Researcher: The target is a nucleotidyltransferase: MKLSKEDIQKIKTVLELSPVDKAYIFGSYARGDADMDSDIDILLELDYSQHIGLAFVKIKNDLEDILKKPVDLLTEKSISKHISSFIKSDKKLIYER

The starting nanobody, numbered sequentially: QVQLQESGGGLVQAGSSLRLACAATGSIGLILITGWYRQAPGKQRGMVAIIVGRSNIFYADSVKGRFTISRDNAKNTVYLQMNSLKPEDTATYYCHALALRVGDYYVTEYDYWGQGTQVTVSS

This is the structural model for those sequences.
């Protein structure tokens, strides 16, 4: 199962109001093998020139509310030194400011 | 104060199994990545198995099919089931967690490491 065009548009609507430069999906929804119990895995490139803080938590909550599914929210900065090579092959760009 | 504590290491014969556990104490924040790394003498620390986000699991090629990572969120504990152990698996195994702490104006990333547990596999 993949994300619908409607789901992607919902994500864009939330992110347009947020300090986010780019967003990607990865994991099962990016591969197309998600099921009804799968999390939506989203990787953000944040705009650190703005105050992020609680905006990160708000983004997660808003995405879960509008998608009605659990969302795993990660930042590119936090994962780049550990696992970026493992995600690069799976990730798909879904939003760019 | 956050601490990660490994347990379950030891000396075993090739072909045996071990189960490592890593328990987190304290308030660790939002965990983005957790898992196991290992370091043999004279080598750099390398990834063994990690969980990214809630359910994305990655293994080093050398351990695929033999090791299984899992997590018990209720116990704040991550496990590594190590089957069909080989002498090449001999190393100090380290638990790792990457967590975010969210402040009013910024987020801060913290890498937490355990002290390590020795696994020695004799031929």
């Amino acid at each position: 199962m993949k994300l619908s065009k409607e789901d992607i548009q919902k994500i864009k609507t939330v992110l347009e109001l947020s300090p986010v430069d780019k967003a990607y999906i990865f994991g099962s929804y990016a591969r197309g093998d998600a099921d009804m119990d799968s999390d939506i895995d989203i990787l953000l490139e944040l705009d650190y020139s703005q105050h992020i803080g609680l905006a990160f938590v708000k983004i997660k909550n808003d995405l879960e509310d509008i998608l009605k599914k659990p969302v795993d929210l990660l930042t590119e900065k936090s994962i780049s030194k550990h696992i970026s090579s493992f995600i690069k092959s799976d990730k798909k760009l879904i939003y760019e400011r | 104060q956050v601490q990660l504590q490994e347990s379950g290491g030891g000396l075993v014969q090739a072909g045996s199994s071990l189960r490592l556990a890593c328990a987190a104490t304290g308030s660790i924040g939002l965990i983005l990545i957790t898992g196991w790394y290992r370091q043999a003498p004279g080598k750099q620390r390398g990834m063994v198995a990690i969980i990214v986000g809630r359910s994305n699991i990655f293994y080093a090629d050398s351990v695929k099919g033999r090791f299984t990572i899992s997590r018990d969120n209720a116990k704040n504990t991550v496990y590594l089931q190590m089957n069909s152990l080989k002498p090449e698996d001999t190393a100090t195994y380290y638990c790792h967690a990457l967590a975010l702490r969210v402040g009013d104006y910024y987020v801060t990333e913290y890498d937490y490491w355990g002290q390590g547990t020795q696994v020695t596999v004799s031929s």

Modeller: Every structure here is computed, so every binding effect is a prediction, not a measurement.

Researcher: Consider methionine in place of Glu109 and glutamate in place of Asp111, in the binder's CDR3. Do they raise, lower or preserve binding?

Modeller: They lower predicted binding sharply. Glu109 hydrogen-bonds to the target's Ser78 backbone, while Asp111 pairs with Lys81 and hydrogen-bonds to His82. The variant cannot be placed reliably, and either replacement could be responsible.

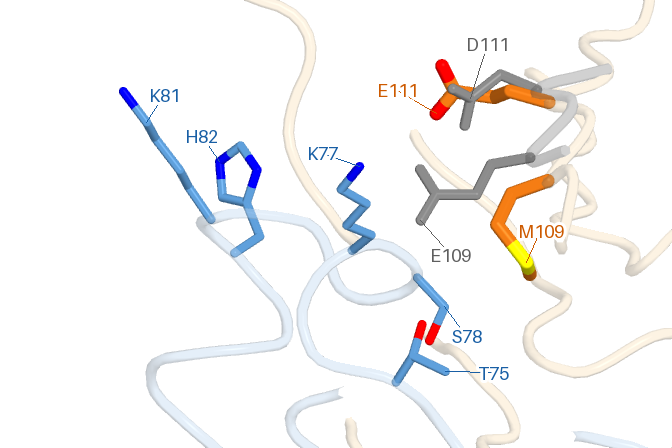
Methionine 109 and glutamate 111 near target Ser78, Lys81 and His82, with old side chains gray, new ones orange and target residues blue. Here and below, any dashes link polar atoms that lie close in one sampled model; the text goes by what most predictions agree on, which may be fewer bonds.

Researcher: Is proline in place of both Arg54 in CDR2 and Leu98 in CDR3 favourable or unfavourable?

Modeller: Strongly unfavourable in the prediction. Arg54 makes a salt bridge with target Asp39 and a backbone hydrogen bond to Asp72; Leu98 rests against Ser78. No convincing complex emerges, perhaps because proline restricts the backbone and cannot donate a hydrogen bond.

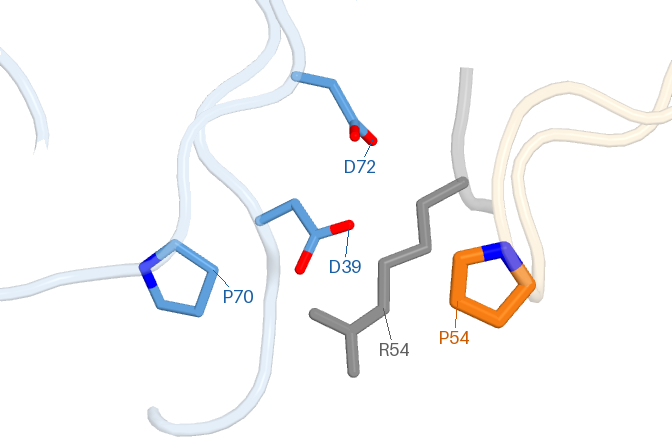
Proline 54, laid onto the earlier pose, near target Asp39 and Asp72.

Researcher: Gain, loss or no change from histidine in place of Gly53 and leucine in place of Arg54?

Modeller: A large predicted loss. Gly53, in CDR2, only grazes target Asp72 and Leu74. Histidine adds a ring there while leucine removes the charge facing Asp39, but the binding geometry is too uncertain to apportion blame.

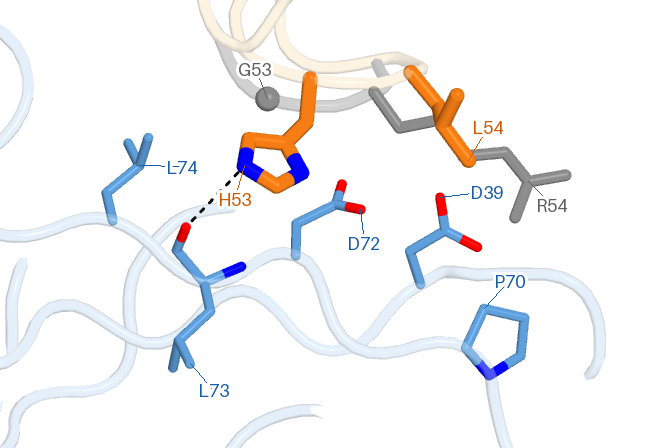
Histidine 53 and leucine 54 near target Asp39, Asp72 and Leu74.

Researcher: What does lysine in place of Asp111 do to binding?

Modeller: It lowers predicted binding, leaving no dependable pose. A positive charge replaces the partner of target Lys81, so repulsion is a plausible cause.

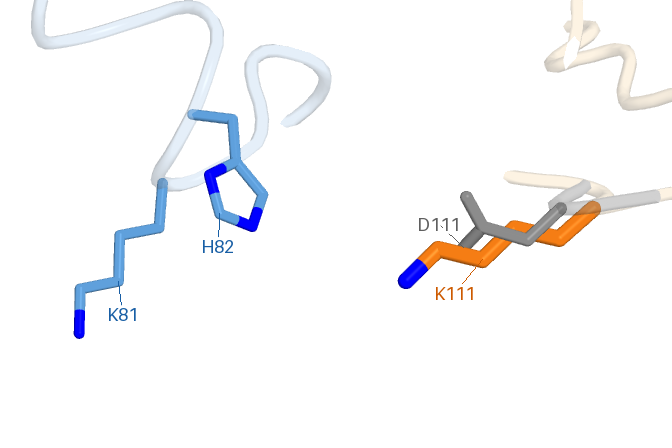
Lysine 111 near target Lys81 and His82.

Researcher: Are phenylalanine in place of Leu32, in CDR1, and tyrosine in place of Gly53 favourable?

Modeller: Unfavourable, as modelled. Both original residues lie by target Leu74. Two rings may crowd that strand, though the variant's placement is unresolved.

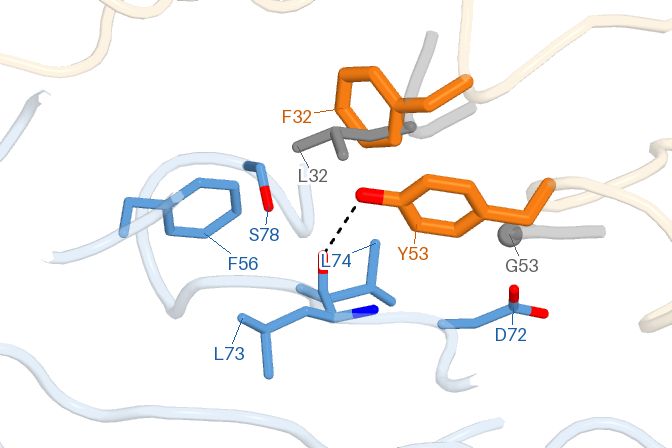
Phenylalanine 32 and tyrosine 53 near target Asp72, Leu73 and Leu74.

Researcher: Gain, loss or no change from isoleucine in place of Leu30 and glutamine in place of Leu32, both in CDR1?

Modeller: A large predicted gain, making this the current lead. Ile30 sits against target Phe56, which leucine only brushed. Gln32 keeps the Leu74 contact, reaches Ser78 and hydrogen-bonds to the backbone of Leu73 and Thr75. Its amide probably satisfies polar groups that leucine cannot, although the replacements share the credit.

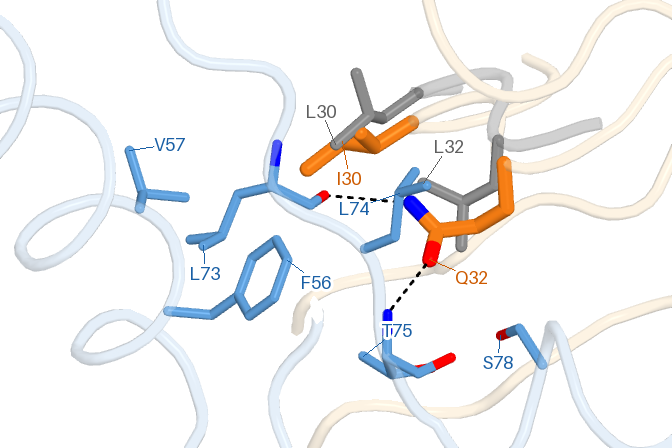
Isoleucine 30 and glutamine 32 near target Phe56, Leu73, Leu74 and Thr75.

Researcher: Consider asparagine in place of Arg54. Does it raise, lower or preserve binding?

Modeller: It roughly preserves predicted binding, so Arg54 stays. The salt bridge with target Asp39 becomes a hydrogen bond, and the backbone bond to Asp72 survives. A neutral polar partner apparently suffices.

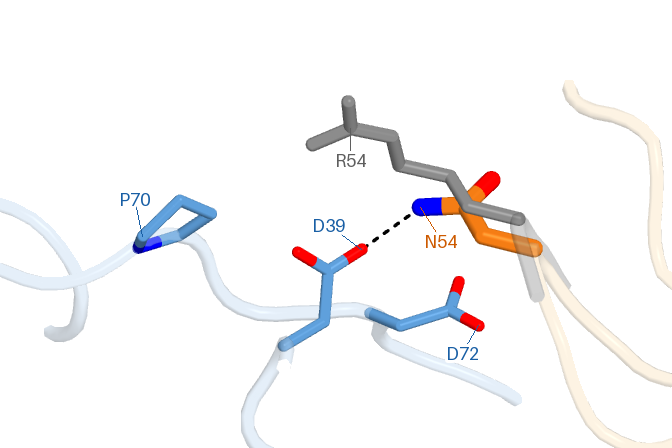
Asparagine 54 near target Asp39 and Asp72.

Researcher: Is leucine in place of Gly53 favourable or unfavourable?

Modeller: Favourable in the prediction, and it joins the current lead. Where glycine offered almost nothing, leucine contacts target Phe26, Asp41, Asp72, Leu73 and Leu74. Filling that space seems to outweigh losing the binder's Arg54 backbone bond and its Ile30 contact with Phe56.

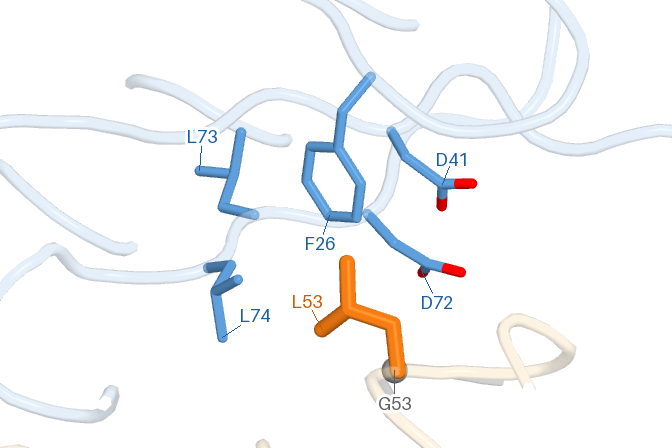
Leucine 53 near target Phe26, Asp41, Asp72, Leu73 and Leu74.

Researcher: Gain, loss or no change from leucine in place of Phe58, in CDR2, and proline in place of Glu109?

Modeller: No appreciable predicted change, and neither is kept. Leu58 still meets target Phe86. Pro109 retains Lys77 but gives up glutamate's Ser78 contact and its current hydrogen bonds to Tyr48 and Thr75. Those may be dispensable, or offset by new contacts elsewhere.

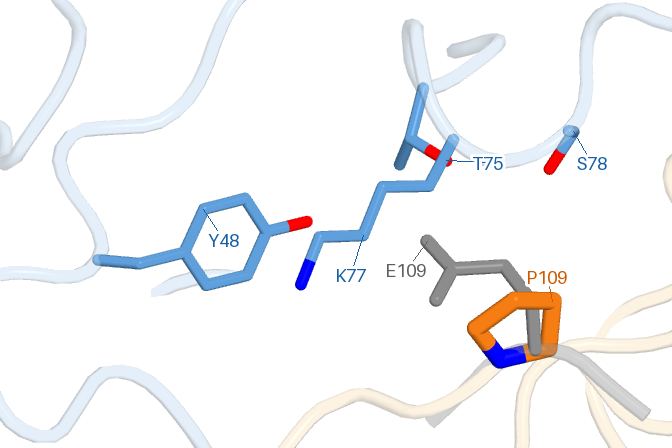
Proline 109 near target Tyr48, Thr75, Lys77 and Ser78.

Researcher: How does binding respond to phenylalanine in place of Leu53 and isoleucine in place of Asp104, in CDR3?

Modeller: It is predicted to fall steeply. Ile104 gains a backbone bond with target Leu54, which aspartate hardly reached. However, Phe53 loses target Phe26 and Asp41, and the binder's Gln32 loses its Thr75 bond. The ring may fit poorly, though its effect is not isolated.

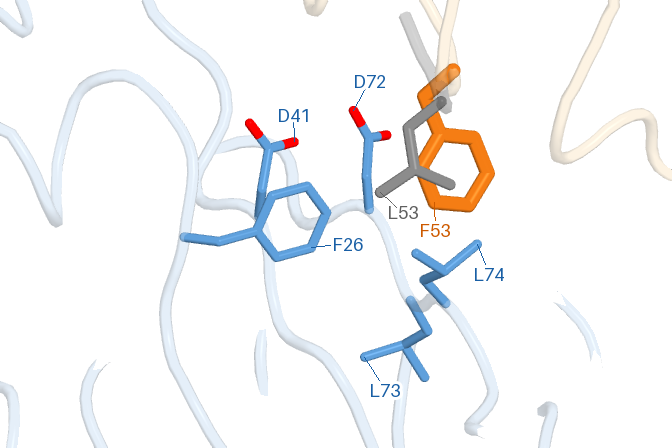
Phenylalanine 53 near target Phe26, Asp41, Asp72 and Leu74.

Researcher: Are valine in place of Phe58 and histidine in place of Val102, in CDR3, favourable or unfavourable?

Modeller: Very unfavourable, as computed, with no trustworthy pose. Phe58 covers target Phe86, and Val102 lies against target Gly53. Valine may be too short for the first site, or histidine too bulky for the second.

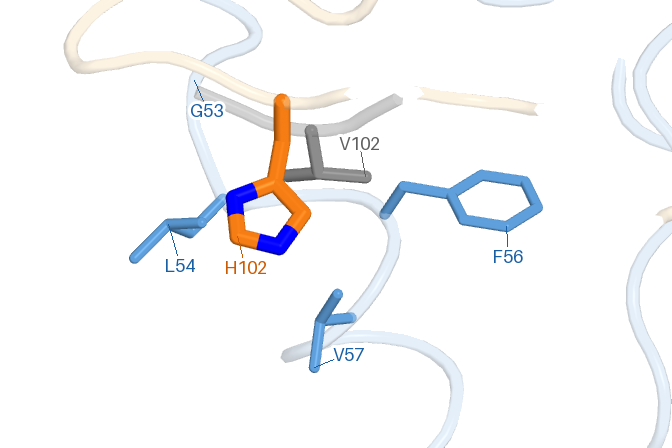
Histidine 102 near target Gly53, Leu54 and Val57.

Researcher: Gain, loss or no change from tyrosine in place of both Gln32 and Leu53?

Modeller: A large predicted loss. The amide that bonds to target Leu73 and Thr75 goes, as does the leucine against Phe26. Crowding is plausible, but the complex is too uncertain to show it.

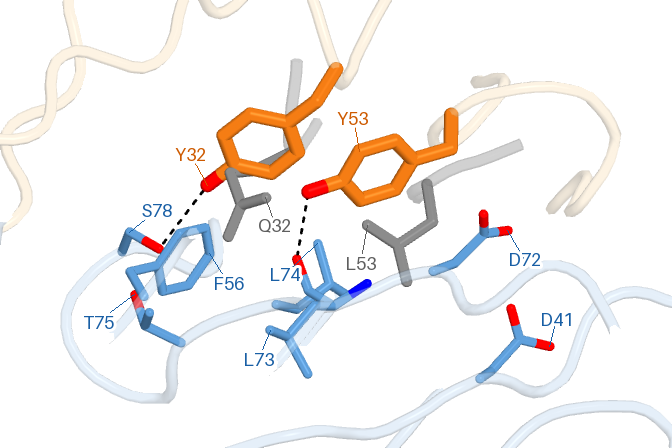
Tyrosines 32 and 53 near target Asp72, Leu73, Leu74 and Thr75.

Researcher: Consider histidine in place of Ile33, in CDR1, and leucine in place of Val107, in CDR3. What happens to binding?

Modeller: It rises in the prediction, and both enter the current lead. His33 keeps the contact with target Ile83 and adds a hydrogen bond to the Ser78 backbone. Leu107 stays against Ile52 and Phe56, leaves target Gly53 and gains a backbone bond with Ile52. Either new bond could help, even as the binder's Glu109 loses its own.

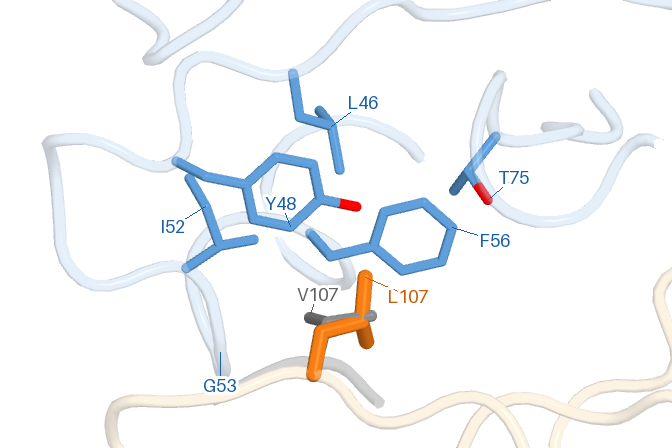
Leucine 107 near target Ile52, Gly53 and Phe56.

Researcher: Are phenylalanine in place of Leu53 and lysine in place of Leu100, in CDR3, favourable?

Modeller: They are predicted to be strongly unfavourable, and no pose is credible. The ring again replaces the leucine against target Phe26, while lysine brings charge to a hydrophobic contact with Phe56. Either could be costly.

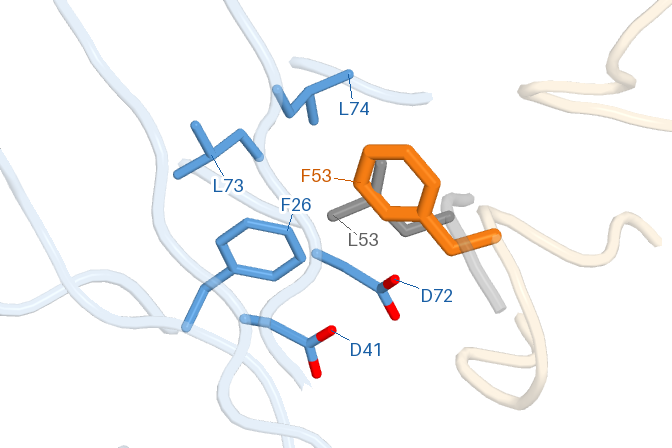
Phenylalanine 53 near target Phe26, Asp72 and Leu74.

Researcher: Gain, loss or no change from glycine in place of Tyr106, in CDR3?

Modeller: Essentially no predicted change, so tyrosine stays. Its backbone bond with target Ile52 fades to a faint contact, and the binder's Gly103 and Asp104 lose their backbone bonds with Leu54. The contacts do not explain why this costs so little.

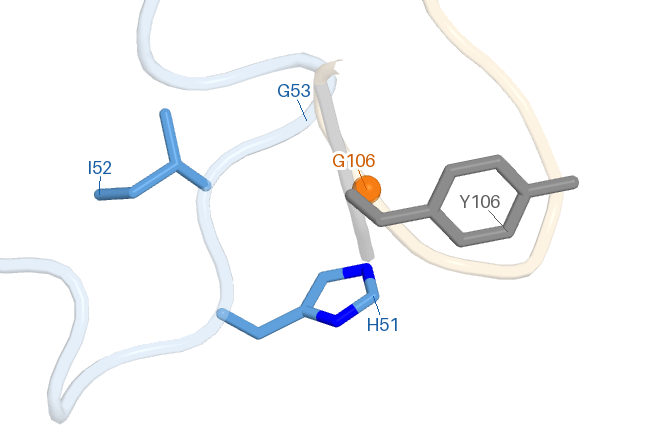
Glycine 106 near target His51, Ile52 and Gly53.

Researcher: And does asparagine in place of Tyr106 raise, lower or preserve binding?

Modeller: It about preserves predicted binding and is not adopted. Asparagine also loses the Ile52 bond and just skims target Gly53, suggesting that the tyrosine contributes little.

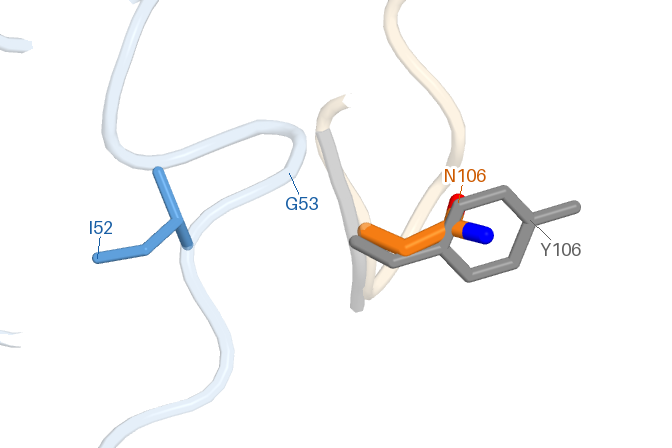
Asparagine 106 near target Ile52 and Gly53.

Researcher: Which design is best overall?

Modeller: The one carrying Ile30, Gln32, His33, Leu53 and Leu107. Its interface is confidently modelled, and its predicted binding is far better than at the start: QVQLQESGGGLVQAGSSLRLACAATGSIGIIQHTGWYRQAPGKQRGMVAIIVLRSNIFYADSVKGRFTISRDNAKNTVYLQMNSLKPEDTATYYCHALALRVGDYYLTEYDYWGQGTQVTVSS

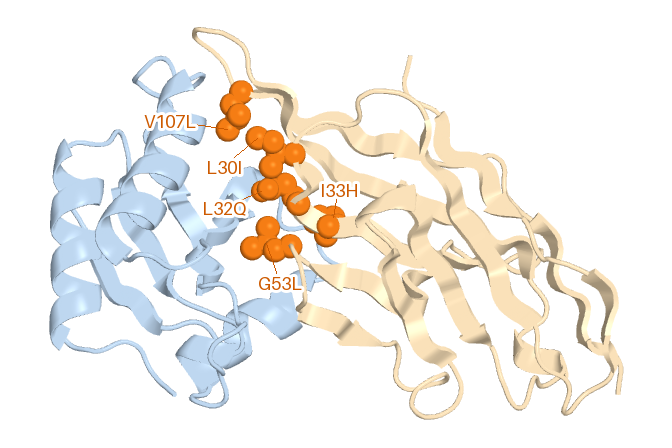
The final complex, with the target pale blue, the binder pale orange and changed side chains as orange spheres.

Researcher: What does this target want from a binder?

Modeller: The predictions favour hydrophobic cover combined with hydrogen bonds to the target's backbone. At binder position 53, that means leucine against target Phe26 and Leu74. At 32 and 33, it means glutamine and histidine reaching the backbone of Leu73, Thr75 and Ser78, although each arrives with another replacement.

Aliphatic residues at binder positions 30, 100 and 107 cover target Phe56, and phenylalanine or leucine at 58 meets Phe86. Position 54 accepts arginine or asparagine opposite Asp39, aspartate remains the choice at 111, and 106 is tolerant.

The predictions argue against a positive charge at 111. They also caution against rings at 32 or 53, and proline or leucine at 54, though that evidence comes entirely from paired replacements.